# Fitting a nanobody to an aromatic site on a DUF3127 protein

A tyrosine, flanked in sequence by arginines, marks the binding site on this DUF3127 domain-containing protein from a Flavobacteriales bacterium. The binder is a 126-residue nanobody. All structures and effects on binding described here come from computation, not experiment.

Target sequence: MEISGKITKIFDLKAFDSGFQLREFVVTTNEQYPQPLSMRFVNERCNILESFSEGDDVTAYCDIRGREYNGRYFVNLQAWKMEKLSQEQPTDDLLADEIPPQSNDVLLEESQEEDDLPF

Starting nanobody: EVQLVESGGGLVQPGGSLRLSCAASGRTFSILIMAWFRQAPGQEREFVAGIFWSDGGTLYADSVRGRFTNSRDNSKNTLYLQMNSLRAEDTAVYYCAALIFLDYGTPESPEAYLYWGQGTLVTVSS

The two are predicted to dock like this:
């Protein structure tokens, strides 16, 4: 499952005597009603978070895990991969609807207004 | 992060009573279960009692059922263990623990718990 958003919290590494490790972090989705989702890397994958910081825009790849205990239900997101989102603006449009680079024809038309000049 | 501080341990005679307290601080809204474990010298940590933070439901080890009562004060983020009818075999260091998510193990297993207090010694001696 892929979840995209911004890292809003990274917690400290937790290591157990057995050698098991985990590290919790929160990805807050970028939607009309943002959802802060707690996720965890375990064991060697905890090191993945060393390349990330709070505020990063990311896609997290998680397994959804469920548990039942005494008639109570628990949901967990276990991350196994994460990538920084590319910051490709589809256009900066005042970059984009600007005229494509004005060709210099007549040298001039461009000037006339260039109206748009939009570069 | 969660910090847990136990208090209330001490020396007591068989048949006596003690009340342990565990104060939680930090991100206490994330806690799903708080529990008491105990460890006698040379033994592994043993589950004693737990409480589901959302609804107050309780769990007890068979060895303490009917003698110990787990309770909480949500306004102070404090867990209590009332221990009555104490026996020599109840002698141990008692630990408070907090479980943030239940993914592996069970609430009776120490590996399910991320945060632990430092422990408080209870000695039951004639």
């Amino acid at each position: 499952m892929e979840i995209s958003g911004k890292i809003t919290k990274i917690f400290d590494l937790k290591a157990f005597d057995s050698g098991f490790q985990l590290r919790e972090f929160v990805v807050t989705t970028n939607e009309q009603y943002p959802q802060p989702l707690s996720m965890r890397f375990v064991n060697e994958r905890c090191n993945i978070l060393e390349s990330f910081s709070e505020g990063d825009d990311v896609t997290a790849y998680c397994d959804i895990r469920g548990r039942e205990y005494n008639g109570r239900y628990f949901v967990n997101l276990q991350a196994w991969k994460m990538e920084k989102l590319s910051q490709e603006q589809p256009t900066d449009d005042l970059l984009a609807d600007e005229i494509p680079p004005q060709s210099n024809d007549v040298l001039l038309e461009e000037s006339q207004e260039e109206d748009d000049l939009p570069f | 992060e969660v910090q847990l501080v136990e208090s209330g341990g001490g020396l007591v005679q068989p048949g006596g009573s003690l009340r342990l307290s565990c104060a939680a601080s930090g991100r206490t809204f994330s806690i799903l279960i708080m529990a008491w474990f105990r460890q006698a010298p040379g033994q592994e940590r043993e589950f004693v009692a737990g409480i589901f933070w959302s609804d107050g439901g309780t769990l007890y080890a068979d060895s303490v059922r009917g003698r110990f009562t787990n309770s909480r004060d949500n306004s102070k983020n404090t867990l209590y263990l009332q221990m009555n009818s104490l026996r020599a075999e109840d002698t141990a260091v008692y630990y408070c623990a907090a479980l943030i998510f239940l993914d592996y193990g069970t609430p009776e297993s120490p590996e399910a718990y991320l945060y632990w207090g430092q422990g408080t010694l209870v000695t039951v001696s004639s």

Numbering runs sequentially along each chain, without an antibody scheme. The tyrosine is target Y69, which shares a mostly β-strand surface with F16, F20, L22, R40, R67 and F74. Every change is made in the nanobody, and each mutant is compared with the parent sequence, the best design so far.

## 1. L59→F

With L59→F in CDR2, predicted affinity rises. The leucine only grazes target Y69 and N70, whereas phenylalanine packs against Y69, probably because its broad ring reaches the tyrosine more easily. Binder F52 also gains packing on target N70 and F74, while binder L102 leaves Y69 and switches its backbone hydrogen bond from target N76 to R67. This mutant becomes the parent sequence.

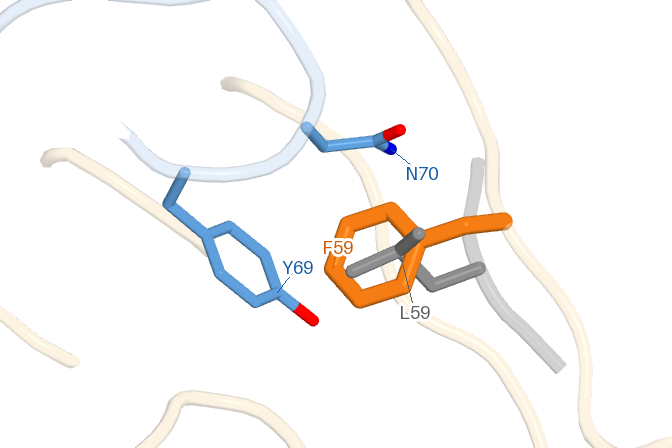
L59→F beside target Y69 and N70, with the old side chain gray, the new one orange and target residues blue. These views use one predicted model apiece and draw its polar contacts as dashes; only those that persist from model to model count as bonds in the text.

## 2. Y104→W

Y104→W in CDR3 leaves predicted affinity about level. Tyrosine packs on target F16, S18 and F20 and hydrogen-bonds to S18. Tryptophan keeps only F20 but adds L22, and binder D103 gains a salt bridge to target R65. Gains and losses appear to cancel, and Y104 stays.

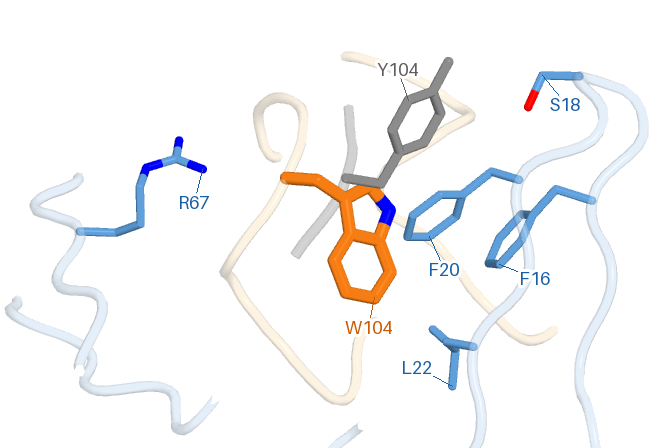
Y104→W with target F16, S18, F20, L22 and R67.

## 3. I33→M

The modelled interaction gets weaker with I33→M in CDR1. Isoleucine lies at the fringe of target Y69, while methionine packs on both Y69 and F74. The added contact does not explain the decline, and the change is dropped.

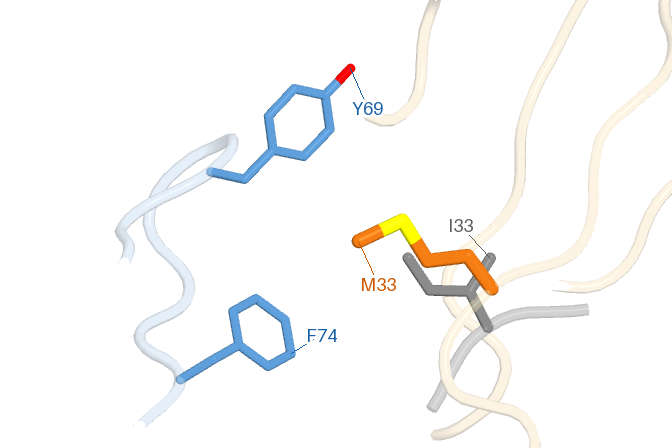
I33→M near target Y69 and F74.

## 4. Y104→H/T106→A

The CDR3 mutant Y104→H/T106→A outperforms the parent sequence in silico. Histidine, a smaller polar ring, preserves the packing on target F16 and F20 and the hydrogen bond to S18. T106 merely brushes target R67 and Y69, and alanine brushes only R67. No new contact accounts for the gain, and neither change can be credited alone. Both join F59 in the parent sequence.

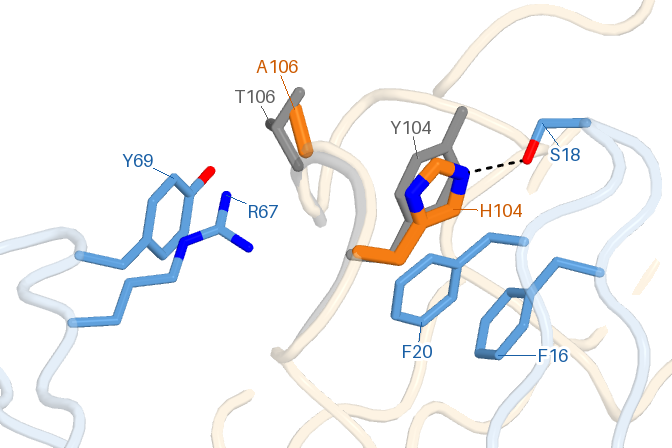
Y104→H/T106→A with target F16, S18, F20, R67 and Y69.

## 5. F101→I

Predicted affinity falls sharply with F101→I in CDR3. Phenylalanine spans target L22, E24 and R40. Isoleucine no longer reaches E24, and binder D103 loses its packing on target F20 and L22. A flat ring seems to cover this patch better than a short, branched side chain, so F101 stays.

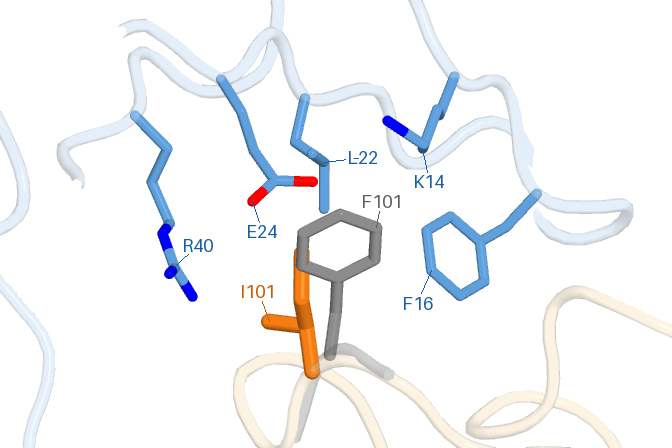
F101→I with target K14, F16, L22, E24 and R40.

## 6. G105→R

G105→R in CDR3 scores far below the parent sequence. Arginine keeps glycine's backbone hydrogen bond to target R67 and adds packing on F20. However, binder L102 loses its own bond to R67, and binder D103 comes away from F20 and L22. Making room for a side chain may rearrange the loop, and the change is rejected.

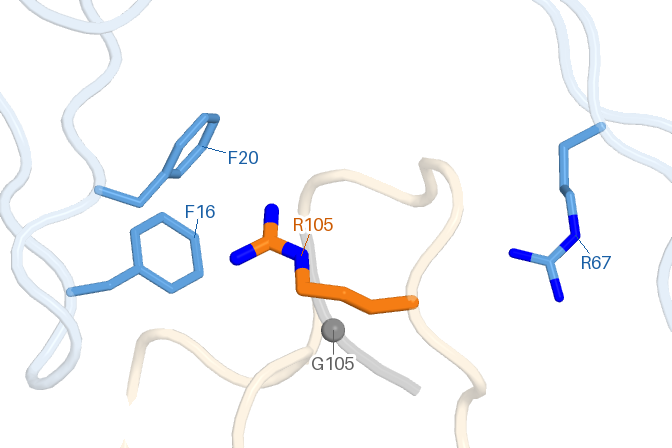
G105→R among target F16, F20 and R67.

## 7. D103→N/H104→R

For D103→N/H104→R in CDR3, predicted affinity is much lower. Aspartate packs on target F20, L22 and R40 and forms a salt bridge with R40; neutral asparagine instead hydrogen-bonds to Q78. Arginine retains histidine's contact with target F20 but not F16 or S18, and the binding pose shifts. Removing an acid and adding a base plausibly suits this arginine-rich surface poorly, though the two effects cannot be separated. Neither change is kept.

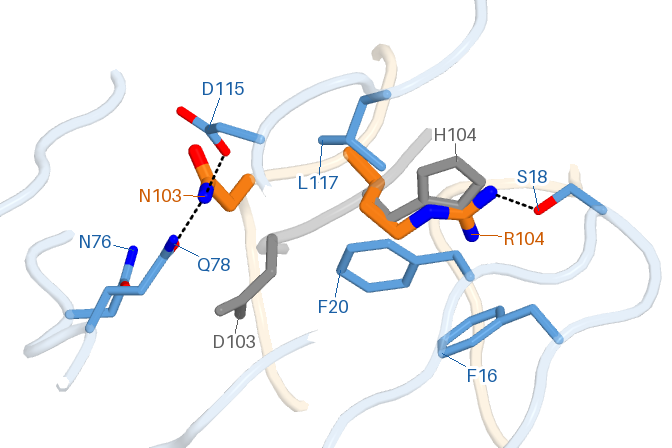
D103→N/H104→R with target residues including F16, S18, F20, N76 and Q78.

## 8. P107→S

P107→S in CDR3 makes the modelled interaction much weaker. Serine packs on target Y69 just as proline does, but binder L32 loses target F74 and binder D103 loses F20 and L22. These distant effects suggest that proline's rigid ring helps shape the loop. P107 stays.

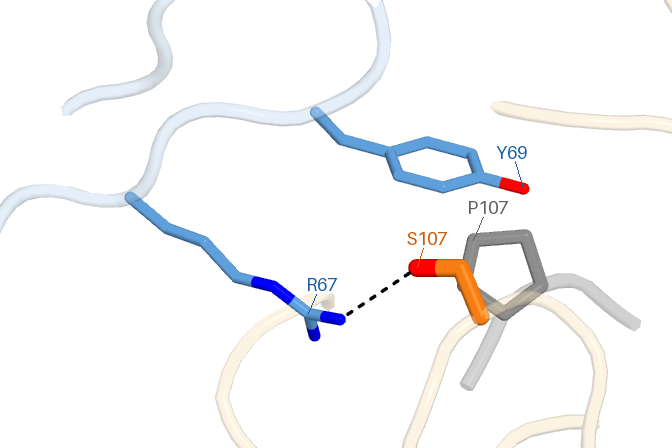
P107→S beside target R67 and Y69.

## 9. L32→I

Predicted affinity is essentially unchanged by L32→I in CDR1. Both isomers pack on target F74, so this hydrophobic contact seems to tolerate either branching pattern. The parent sequence keeps leucine.

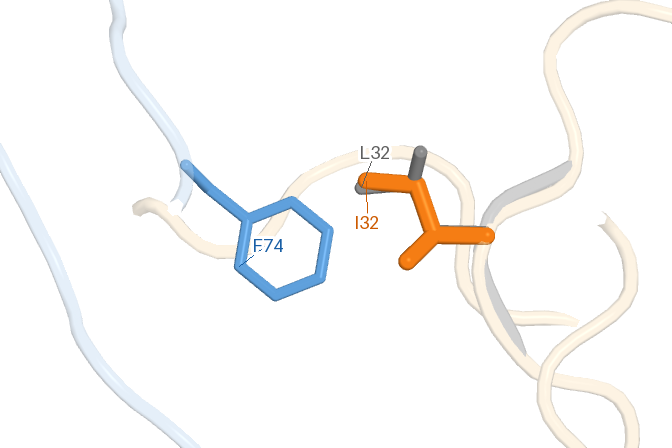
L32→I at target F74, with the old binder superimposed on the new pose.

## 10. E111→Y/Y115→T

E111→Y/Y115→T in CDR3 underperforms badly in silico. Position 111 only skims target F16 with either residue, and Y115's faint contact with target K14 gives way to no steady contact. Farther off, binder D103 loses its packing on target F20, L22 and R40, and binder R27 comes near the like charge of K14. The damage may be indirect and cannot be assigned to either change. Both are discarded.

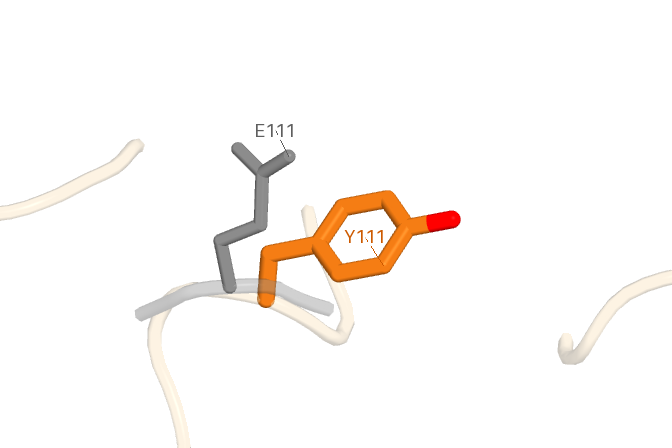
E111→Y, with no target residue close enough to be drawn.

## 11. I33→Y/G57→Q

Combining I33→Y in CDR1 with G57→Q in CDR2 lowers predicted affinity. I33 packs on target Y69 in the current parent sequence, and tyrosine adds a hydrogen bond to that contact. Glutamine bonds to target R72, which glycine hardly reaches. Meanwhile binder F59 moves from Y69 to target N70, a loss of ring packing that may outweigh the new bonds. The pair is not retained.

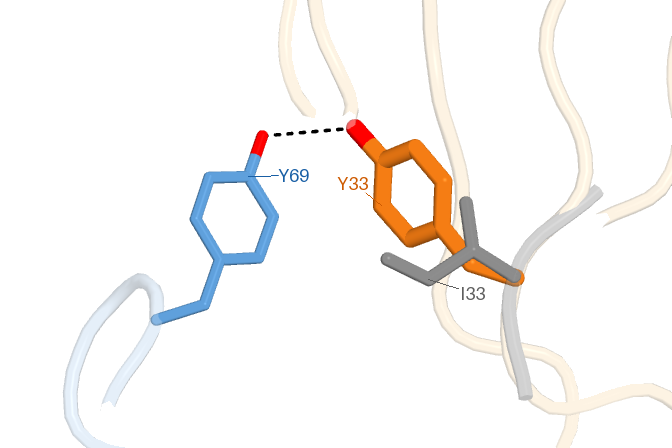
I33→Y next to target Y69.

## 12. R27→K/P107→G

R27→K/P107→G, in CDR1 and CDR3, scores well below the parent sequence. Lysine keeps arginine's packing on target F11 but loses the salt bridge to E24. Glycine replaces proline's packing on target Y69 with a backbone hydrogen bond. A more flexible loop would fit the P107→S result, but the lost salt bridge could also contribute. Both changes are dropped.

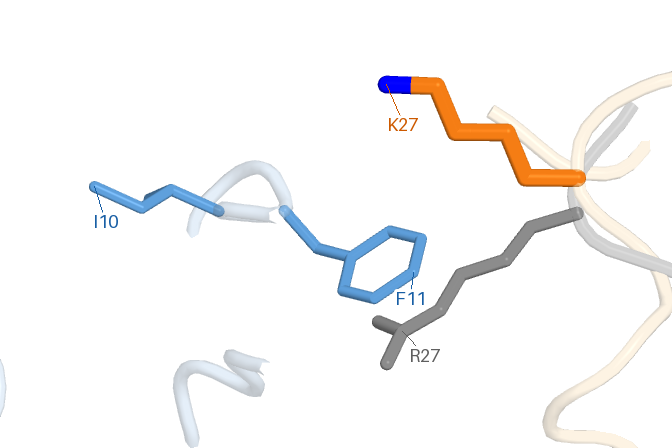
R27→K near target I10 and F11, with the old binder superimposed on the new pose.

## 13. L102→E/D103→E

Predicted affinity drops steeply with L102→E/D103→E in CDR3. In the parent sequence, L102 packs on target R67 and F74, and D103 pairs with target R40. The mutant cannot be placed reliably, so its contacts are unknown. A charge in leucine's hydrophobic spot or an overlong acid at 103 could be responsible, and neither is kept.

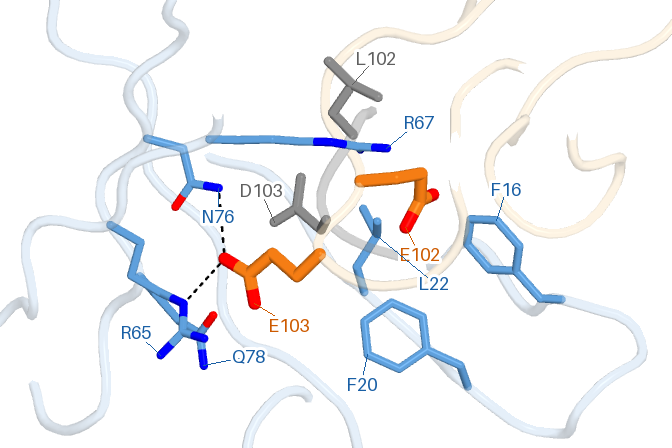
L102→E/D103→E in an uncertain pose, with target residues including F20, L22, R65, R67 and N76.

## 14. F59→W

F59→W in CDR2 scores about even with the parent sequence. Tryptophan packs on target Y69 as phenylalanine does, suggesting that an aromatic face is useful here but extra size adds little. F59 remains.

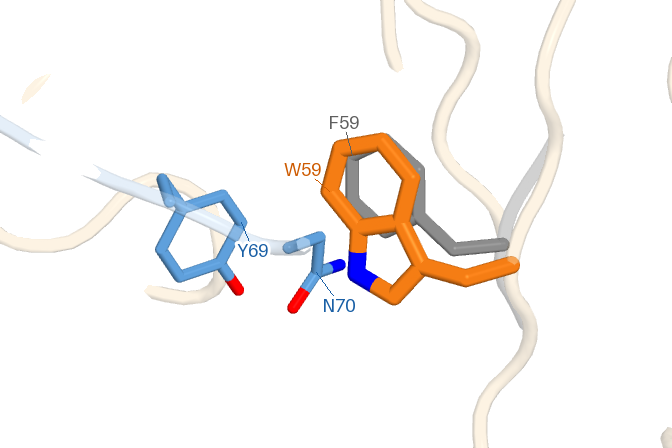
F59→W beside target Y69 and N70.

## 15. Y115→V

With Y115→V in CDR3, predicted affinity is far lower. Tyrosine has only marginal contact with target K14, while valine packs on F16, so the contacts offer no explanation. Y115 may support the nanobody's own loop, which would also fit the result for E111→Y/Y115→T. It stays.

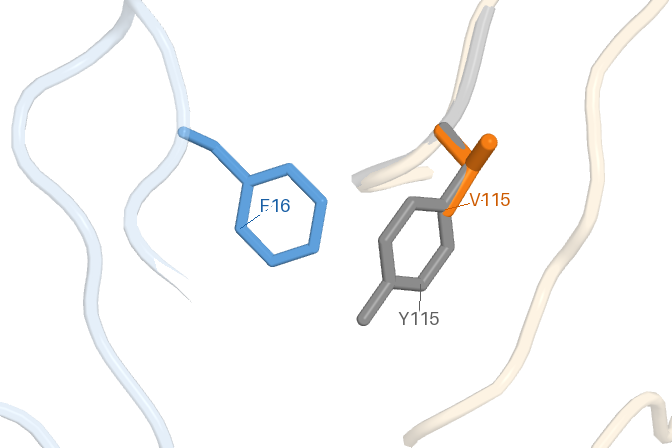
Y115→V near target F16, with the old binder superimposed on the new pose.

## 16. H104→N

The modelled interaction weakens greatly with H104→N in CDR3. Asparagine gives up histidine's packing on target F16 and its bond to S18, and scarcely meets F20. Binder D103 also loses its packing on target F20, L22 and R40. Since tyrosine, tryptophan and histidine all pack on F20, polarity without a ring seems insufficient. H104 is retained.

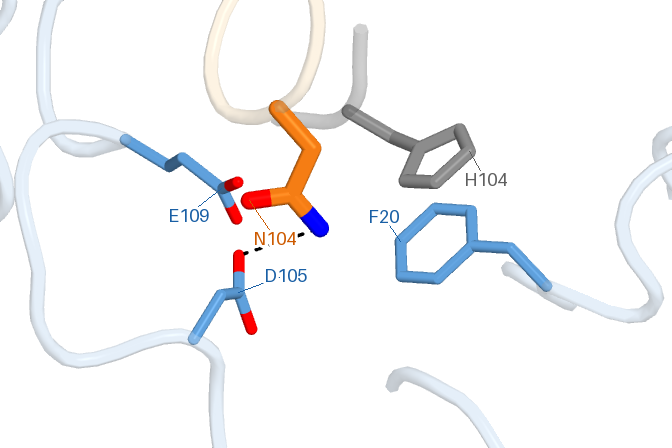
H104→N with target F20, D105 and E109.

## 17. G105→Y

G105→Y in CDR3 sends predicted affinity far down. Tyrosine hydrogen-bonds to target S18, but glycine's backbone bond to R67 disappears. As with arginine here, binder L102 loses its bond to R67 and binder D103 leaves target F20 and L22. Two chemically different large residues thus point to a need for glycine's small size or backbone freedom. The change is rejected.

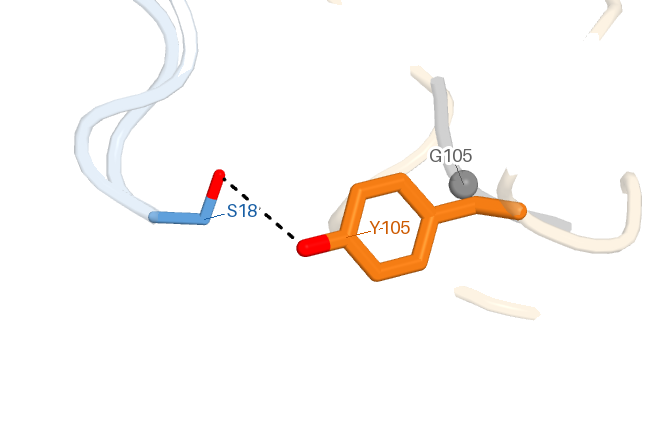
G105→Y beside target S18.

## What this target wants from a binder

The best design is L59→F/Y104→H/T106→A. Its predicted affinity is higher than that of the starting nanobody, and its interface is modelled with moderate confidence.

Final nanobody: EVQLVESGGGLVQPGGSLRLSCAASGRTFSILIMAWFRQAPGQEREFVAGIFWSDGGTFYADSVRGRFTNSRDNSKNTLYLQMNSLRAEDTAVYYCAALIFLDHGAPESPEAYLYWGQGTLVTVSS

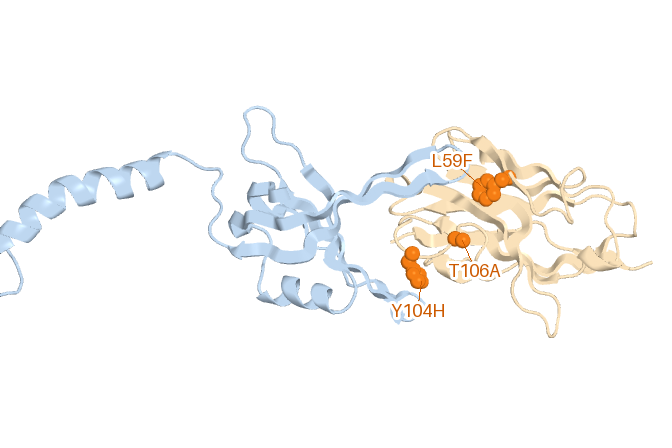
The final complex, with the target pale blue, the binder pale orange and the side chains that differ from the start as orange spheres.

The predictions favor a CDR3 that lays rings on the target's hydrophobic patches: F101 on target L22, E24 and R40, and an aromatic residue at 104 on target F20. The best version pairs H104 with A106. Between the rings, hydrophobic L102 meets target R67 and F74, and acidic D103 pairs with target R40, although these two are changed only in double mutants. G105, P107 and Y115 appear to maintain the loop's shape.

Outside CDR3, the predictions favor phenylalanine or tryptophan at 59 against target Y69, leucine or isoleucine at 32 against target F74, and keeping I33. Binder F52 packs around target Y69, while binder R27 and D55 form salt bridges to target E24 and R72.

The changes to avoid, by these predictions, are removing the ring at 101, 104, 107 or 115 and adding bulk at 105. A new contact alone is a poor guide, especially when it comes with binder D103 pulling away from target F20 and L22.